The target is a TIM-barrel domain-containing protein.

Target sequence: MPYGDANAIVCEMAQTVLPQVKHVPVLAGVCGTDPFREMSLFLPKLKELGFIGVQNFPTVGLIDGNFRQNLEETGMSYSLEVEMIRIAHELDLLTSPYVFSVEDGIKMTEAGADIIVVHLGLTTKGDIGAKTAVSLDDAVKLTQEVRDACVKIREDIIVLVHGGPVSDVEDVKYVMARTRGISGFFGASSLERIPVETALEEAARGFKEIPLN

Starting minibinder: SFWKLSSKDRKEFVKKKIIEFYEESKNDDDDDDGLPKVVILRIPYPQVIMYIDKNGKLRDLLGD

Co-folded model of the target and the binder:
Amino acid sequence: MPYGDANAIVCEMAQTVLPQVKHVPVLAGVCGTDPFREMSLFLPKLKELGFIGVQNFPTVGLIDGNFRQNLEETGMSYSLEVEMIRIAHELDLLTSPYVFSVEDGIKMTEAGADIIVVHLGLTTKGDIGAKTAVSLDDAVKLTQEVRDACVKIREDIIVLVHGGPVSDVEDVKYVMARTRGISGFFGASSLERIPVETALEEAARGFKEIPLN
Amino acid sequence: SFWKLSSKDRKEFVKKKIIEFYEESKNDDDDDDGLPKVVILRIPYPQVIMYIDKNGKLRDLLGD
């Protein structure tokens, strides 16, 4: 695993994070393709640790090309992440999966997802300048298509947007102004290229109990 | 309190709060800076659900 054992890391961090953030609900990022853990046994342990829900992170959805094809052919597939979400739903955990296409959105909604997070991929350039308007229009289109498909399956689905060309406050404004039924933005403190984290840190100066790192 | 709720009731409470915040933001057209009202922050693997109020102040979903 390129980033170590993600499922061990989330358990280890629970002991330091959960006692310090008593004021907010906390979800666990779960590697659904983990070959060493049975999700039907692992997810109840996360619930006992105090997580209220889960997301599929890390996710194979962020991988493309031949590496993605090899993962899919060897059974480390997005379908395992969908199955992890289905199990979490049956355990009454809050589910907030990343989706990368209309098809992913449909599968996750059918699996019982509460919140669909439309992940627009990694921003390879981070260029906010002259080119980003075209990429943001693609983001608007995908986000709206995913939301519209998911709401047909379950009317009360919550849809958020994350990542890709949506990398700062202006990008968030652009997408939110041009979509309907998108309830907000999913931010990630580990994404240093997102000015939204800086704006959140400034907004949080009076909110001293929540770490933003 | 929230922490005494069953797991099912906790998830429904969070879903309800997200929708309430979205509906409040949609009805408040004043000087809206376009910031999203519901934010989920990832602290490598654990993820925190947060709310940004109309003044841009980061707040939690449990009312603090």
């Amino acid at each position: 695993m390129p980033y170590g054992d993600a499922n061990a890391i989330v358990c280890e961090m629970a002991q330091t994070v959960l006692p310090q953030v008593k004021h907010v609900p906390v979800l666990a990022g779960v590697c659904g393709t983990d070959p060493f853990r049975e999700m039907s046994l692992f997810l109840p342990k996360l619930k006992e640790l105090g997580f209220i829900g889960v997301q599929n992170f890390p996710t194979v959805g962020l991988i493309d090309g031949n590496f993605r094809q090899n993962l899919e052919e060897t059974g480390m597939s997005y379908s395992l992440e969908v199955e992890m979400i289905r199990i979490a739903h049956e355990l009454d955990l809050l589910t907030s999966p990343y989706v990368f296409s209309v098809e992913d959105g449909i599968k996750m909604t059918e699996a019982g997802a509460d919140i669909i997070v439309v992940h627009l991929g990694l921003t390879t350039k981070g260029d906010i300048g002259a080119k980003t308007a075209v990429s943001l229009d693609d983001a608007v289109k995908l986000t709206q298509e995913v939301r519209d498909a998911c709401v047909k399956i379950r009317e009360d689905i919550i849809v958020l947007v994350h990542g890709g060309p949506v990398s700062d406050v202006e990008d968030v404004k652009y997408v939110m102004a041009r979509t309907r039924g998108i309830s907000g933005f999913f931010g990630a403190s580990s994404l240093e290229r997102i000015p939204v984290e800086t704006a959140l840190e400034e907004a949080a100066r009076g909110f001293k109990e929540i770490p933003l790192n | 309190s929230f922490w005494k709720l069953s797991s099912k009731d906790r998830k429904e409470f969070v879903k309800k709060k997200i929708i309430e915040f979205y509906e409040e933001s949609k009805n408040d057209d004043d000087d809206d800076d376009g910031l999203p009202k519901v934010v989920i922050l990832r602290i490598p693997y654990p993820q925190v659900i947060m709310y940004i109020d109309k003044n841009g102040k980061l707040r939690d979903l449990l009312g603090d």

All structures and outcomes described here are computed predictions, not experimental measurements.

The first mutant is Y22F/D33Y. Binder Tyr22, in the helix, rests on target Ser183, and the backbone of loop residue Asp33 hydrogen-bonds to target Lys173. The mutant is predicted to bind about as tightly as the starting design, which is retained. Phe22 keeps Ser183 and adds target Ile182, suggesting the hydroxyl is dispensable. Tyr33 finds no lasting partner.

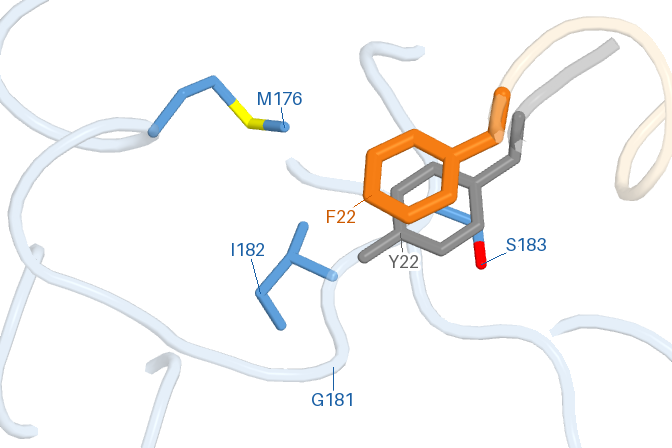
Y22F (old side chain gray, new orange) beside target Ile182 and Ser183 (blue). Here and below, any dashes link polar atoms that lie close in one sampled model; the text goes by what most predictions agree on, which may be fewer bonds.

In I19K/L58Q, the binder's helical Ile19 lies against target Ile158, while loop residue Leu58 grazes target Leu200 and Ala204. In this model, the edits appear to improve binding, and both are carried forward. Lys19 keeps Ile158 and hydrogen-bonds to the backbone of target Asp156, a plausible source of the gain. Gln58 remains marginal.

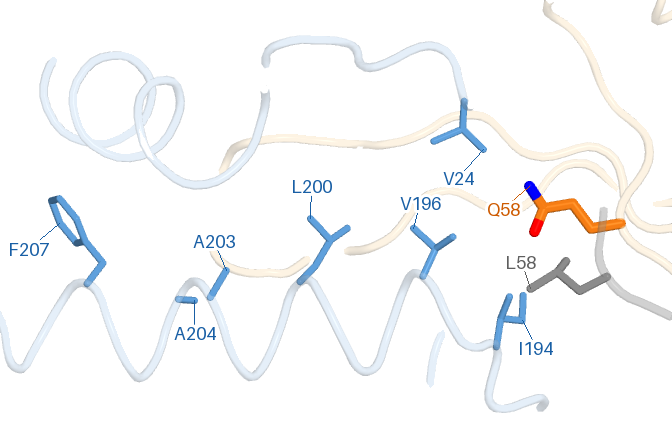
L58Q near target Val24, Ile194 and Val196.

I43F/P46L/Q47M alters both binder strands. Ile43 touches target Leu200, Pro46 touches target Val10, Met13 and Val17, and Gln47 pairs with target Leu27. The complex is predicted to be tighter, making this the best design so far. Phe43 adds target Ser189, Leu46 trades Val10 for target Phe51, and Met47 adds target Ala28, Gln55 and Phe186. Fuller nonpolar packing probably helps, though no edit is isolated.

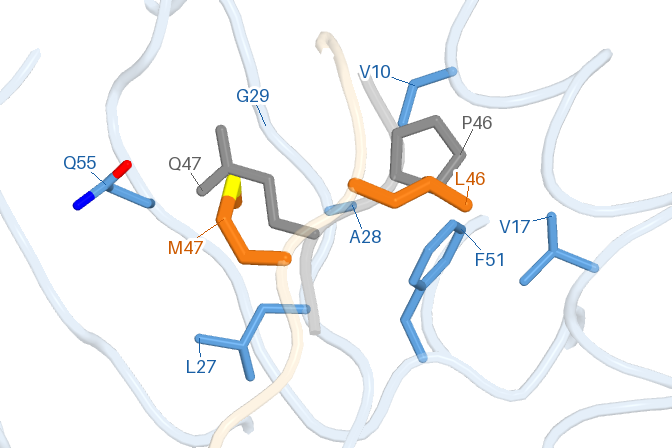
Q47M and P46L with target Val17, Leu27, Phe51 and Gln55.

The next mutant is I40V/L61E/L62F. Binder Ile40 contacts target Ile115, Leu160 and Phe186; tail residues Leu61 and Leu62 cover target Pro25, with Leu62 also reaching His23 and Val24. The combination is a predicted setback. Of those partners, Val40 keeps only Phe186, Phe62 only Pro25, and Glu61 none. Reduced hydrophobic coverage is the likely cost.

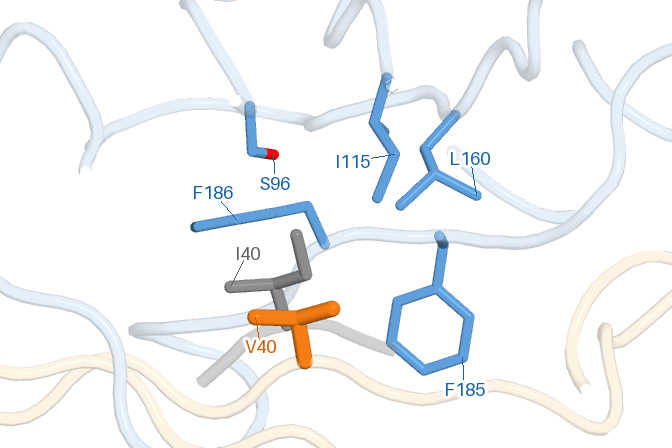
I40V with target Ile115, Leu160 and Phe186.

R42K/L46K/I49E edits the strands. Binder Arg42 lies against target Phe57, Phe186 and Leu212, Leu46 against target Met13, Val17 and Phe51, and Ile49 against target Pro25 and Leu27. Placed in the best design so far, these edits sharply weaken predicted binding. The binder shifts: Lys46 and Glu49 largely disengage, and Lys42 hydrogen-bonds to target Tyr98 but loses its backbone pairing. Charges at 46 and 49 probably suit their nonpolar surroundings poorly.

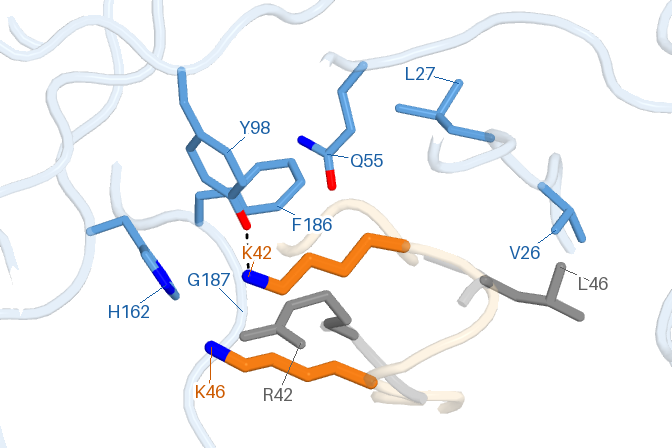
R42K and L46K with target Leu27, Tyr98 and Phe186.

R42M/L46F/V48W replaces binder Arg42 and Leu46 again, plus Val48, which touches target Val24 and Leu200. This mutant is expected to bind less tightly than the best design so far. Met42 preserves the backbone pairing, Phe46 adds target Val10 and Val26, and Trp48 loses Leu200. The contacts reveal no clear cause.

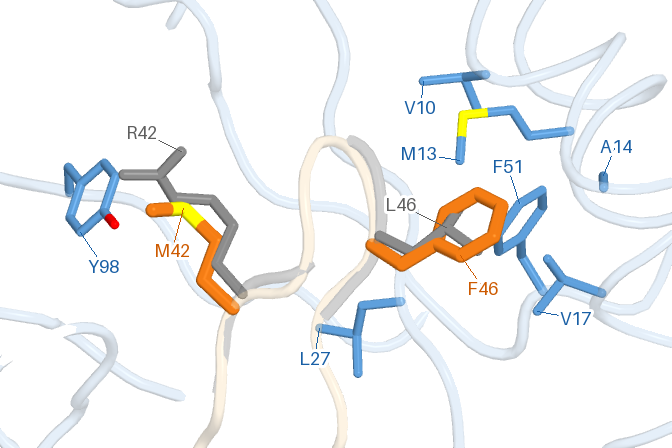
R42M and L46F with target Val10, Met13, Phe51 and Tyr98.

In K11L/L46M/L61F, the binder's helical Lys11 forms a salt bridge with target Asp114 and hydrogen bonds with target His89 and the Leu93 backbone. Leu46 adjoins target Met13, and Leu61 target Pro25. The model suggests poorer binding. Met46 broadens its contacts and Phe61 keeps Pro25, but Leu11 cannot make lysine's polar bonds, which may explain the decline.

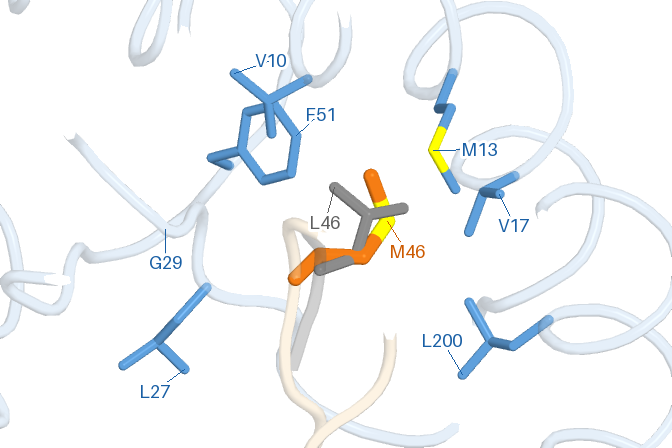
L46M with target Val10, Met13, Val17 and Phe51.

K15N/I40V/F43V shortens the binder's Lys15, salt-bridged to target Asp114; Ile40, against target Ile115, Leu160 and Phe186; and Phe43, against target Ser189 and Leu200. The modelled complex is much weaker. Asn15 offers a hydrogen bond in place of the salt bridge, Val40 again loses Ile115, and Val43 loses Ser189. These losses probably compound.

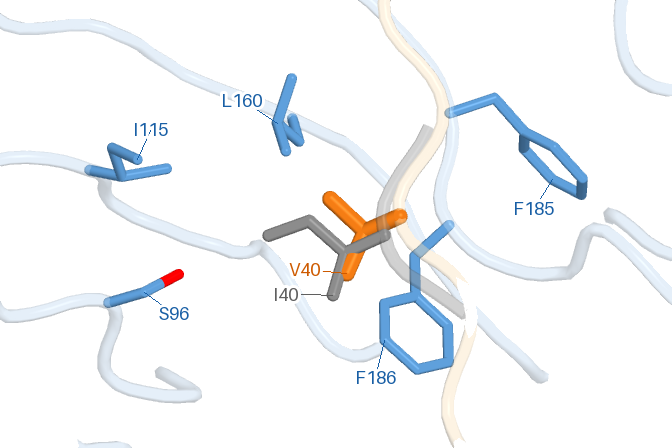
I40V with target Ser96, Ile115, Leu160 and Phe186.

In V14I/L41I/P44S, binder Val14 touches target Pro25 and Leu94, Leu41 touches target Ser189 and Glu192, and Pro44 skims target Phe57 and Ala204. The predicted result is a wash, and the edits are dropped. Ile14 adds target Ile52 and Ser44 meets target Met13, while Ile41 largely withdraws, so gains and losses may cancel.

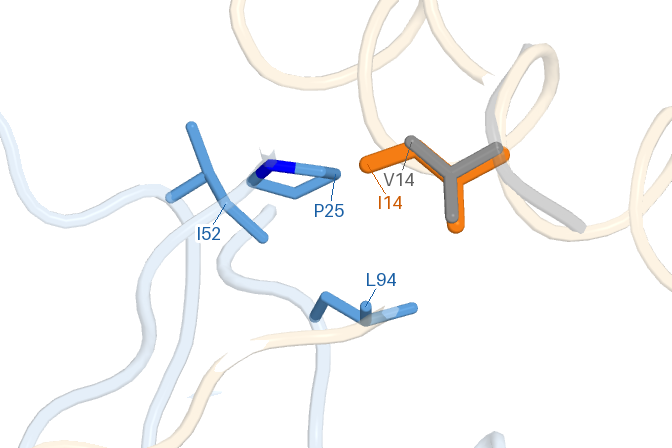
V14I with target Pro25, Ile52 and Leu94.

V38I/L46I/I49A changes strand residues: binder Val38 on target Leu160, Leu46 on target Met13, Val17 and Phe51, and Ile49 on target Pro25 and Leu27. Together they shift computed binding unfavorably. Ile38 and Ile46 keep their partners. Ala49 retains its backbone bond but no longer reaches Leu27, a likely contributor.

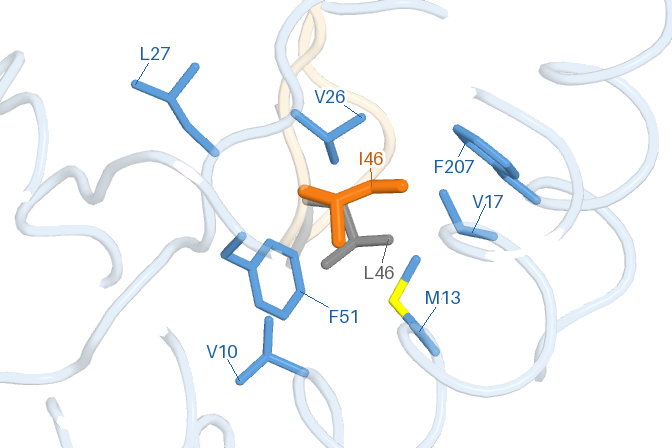
L46I with target Met13, Val17 and Phe51.

In F2L/D31E/I52R, binder Phe2 touches target Ile52, Asp31 has no stable partner, and the binder's own Ile52 touches target Ile194. The mutant is predicted to bind less tightly. Leu2 moves to target Pro25, Glu31 and Arg52 lack steady contacts, and binder Trp3 releases target Lys22 and Ile52. A loosened N-terminus may be partly responsible.

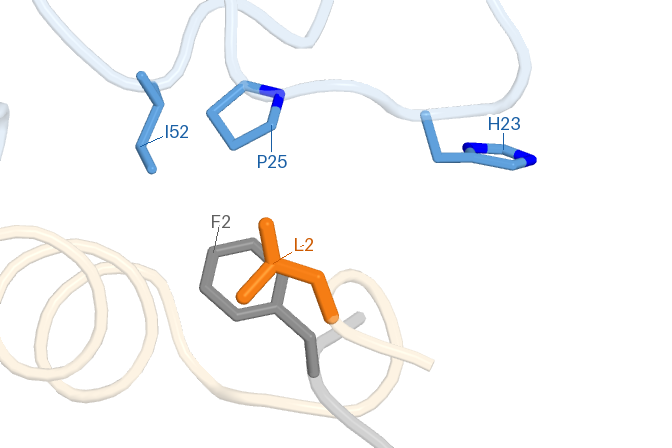
F2L with target His23, Pro25 and Ile52.

V38A/R42Q/Y45S replaces binder Val38, on target Leu160; Arg42, paired with target Gly187; and Tyr45, which spans target Ala6, Ile9, Val10 and Met13. In this model, binding appears worse. Ala38 loses Leu160, Gln42 gives up the pairing while bonding to target Tyr98, and Ser45 retains only Val10 from that helix. The smaller side chains probably leave gaps.

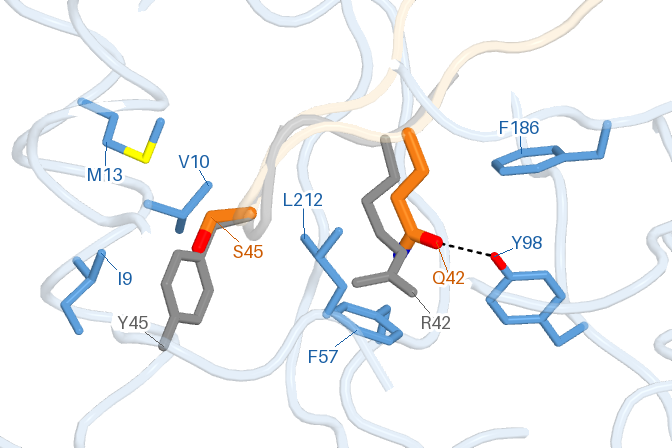
Y45S and R42Q with target Ile9, Val10, Phe57 and Tyr98.

In K15R/Y22Q/P44G, binder Lys15 bridges to target Asp114, Tyr22 rests on target Ser183, and Pro44 makes only glancing contact. The complex is predicted to be tighter, and this becomes the best design so far. Arg15 bridges both Asp114 and target Asp156, despite nearby target Arg154, and Gln22 hydrogen-bonds to Ser183. These polar bonds plausibly help; Gly44 itself makes little contact.

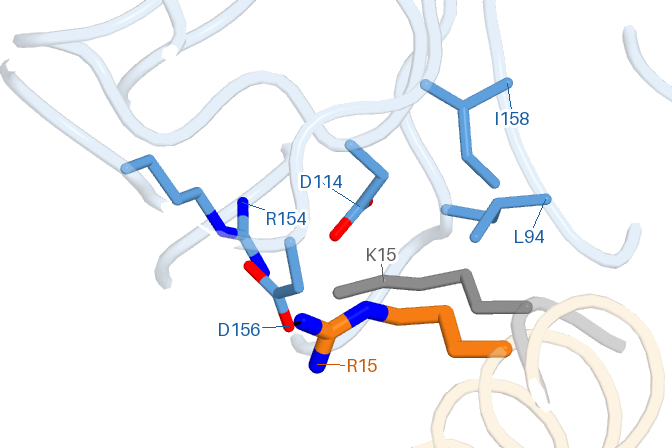
K15R with target Leu94, Asp114, Arg154 and Asp156.

In F2Y/D33P/L46W, binder Phe2 touches target Ile52, Asp33 brushes target Asn213, and Leu46 touches target Met13, Val17 and Phe51. Predicted binding is about level, so the edits are not kept. Trp46 exchanges Phe51 for target Val21 and Val26, while Tyr2 and Pro33 engage little. Position 46 apparently has room for a large ring.

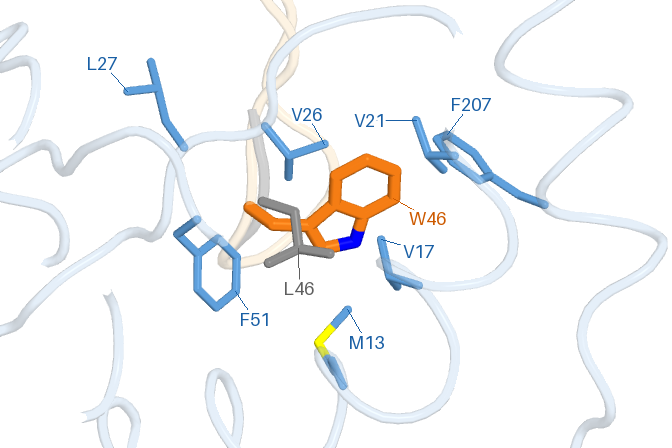
L46W with target Met13, Val17, Val21 and Val26.

V38A/R42Q/Y45S is then applied to the updated design, where binder Val38 touches target Leu160, Arg42 target Phe57 and Phe186, and Tyr45 the target's first helix, Phe57 and Pro58. The edits again lower predicted binding. All three positions keep their backbone bonds this time, yet Leu160, Phe57 and most helix contacts are lost, pointing to side-chain packing as the cause.

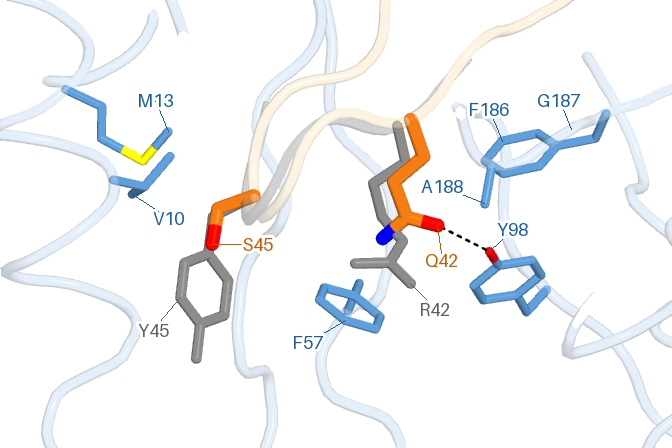
Y45S and R42Q with target Val10, Phe57, Tyr98 and Phe186.

In V39F/G56Q/K57D, the binder's strand residue Val39 touches target Phe185 and Phe207, while loop residues Gly56 and Lys57 skim target Lys208. The mutant is expected to bind far less tightly. The binder repositions, Phe39 loses Phe207, and neither loop residue holds a contact. The bulky ring or the loss of glycine's flexibility could be responsible.

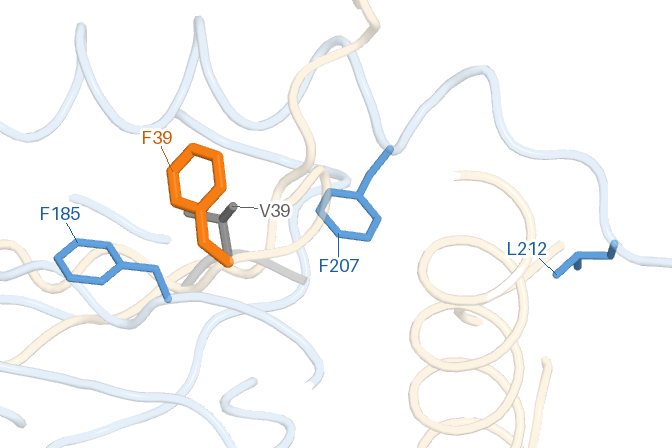
V39F with target Phe185, Phe207 and Leu212.

The best design overall carries K15R/I19K/Y22Q/I43F/P44G/P46L/Q47M/L58Q. It is predicted to bind far better than the start, with a confidently modelled interface.

Final sequence: SFWKLSSKDRKEFVRKKIKEFQEESKNDDDDDDGLPKVVILRFGYLMVIMYIDKNGKQRDLLGD

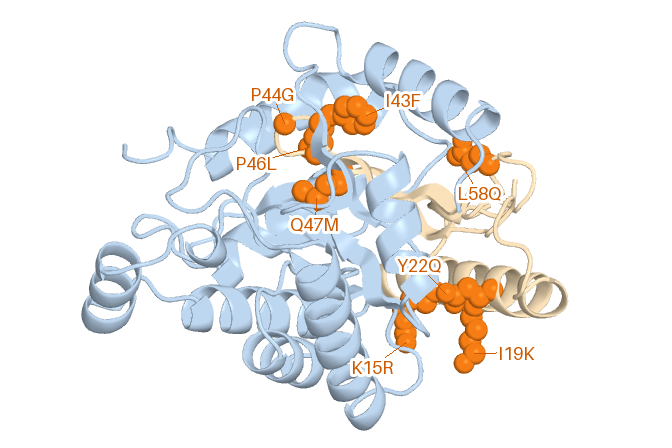
The final complex, with the target pale blue, the binder pale orange and the changed side chains as orange spheres.

The predictions favor two binder strands that pair with the target's backbone, one along target Ser183 to Ser189 and the other along Pro25 to Gly29. Their side chains are mostly hydrophobic: Val38 and Ile40 against target Leu160, Val39 against target Phe185 and Phe207, Phe43 against target Leu200, Leu46 against target Met13 and Val17, and Met47 and Ile49 against target Leu27. Between the strands, aromatic Tyr45 covers the target's first helix, and every mutant replacing the long Arg42 fares worse. On the binder helix, the predictions favor positive charges at 11 and 15 facing target Asp114 and Asp156, with a hydrogen-bonding residue at 22 beside target Ser183.

They disfavor shrinking binder positions 38, 40, 43, 45 or 49, placing charges at 46, 49, 52 or 61, and removing the helix's salt bridges. Because every mutant combines edits, each single-position preference remains an inference.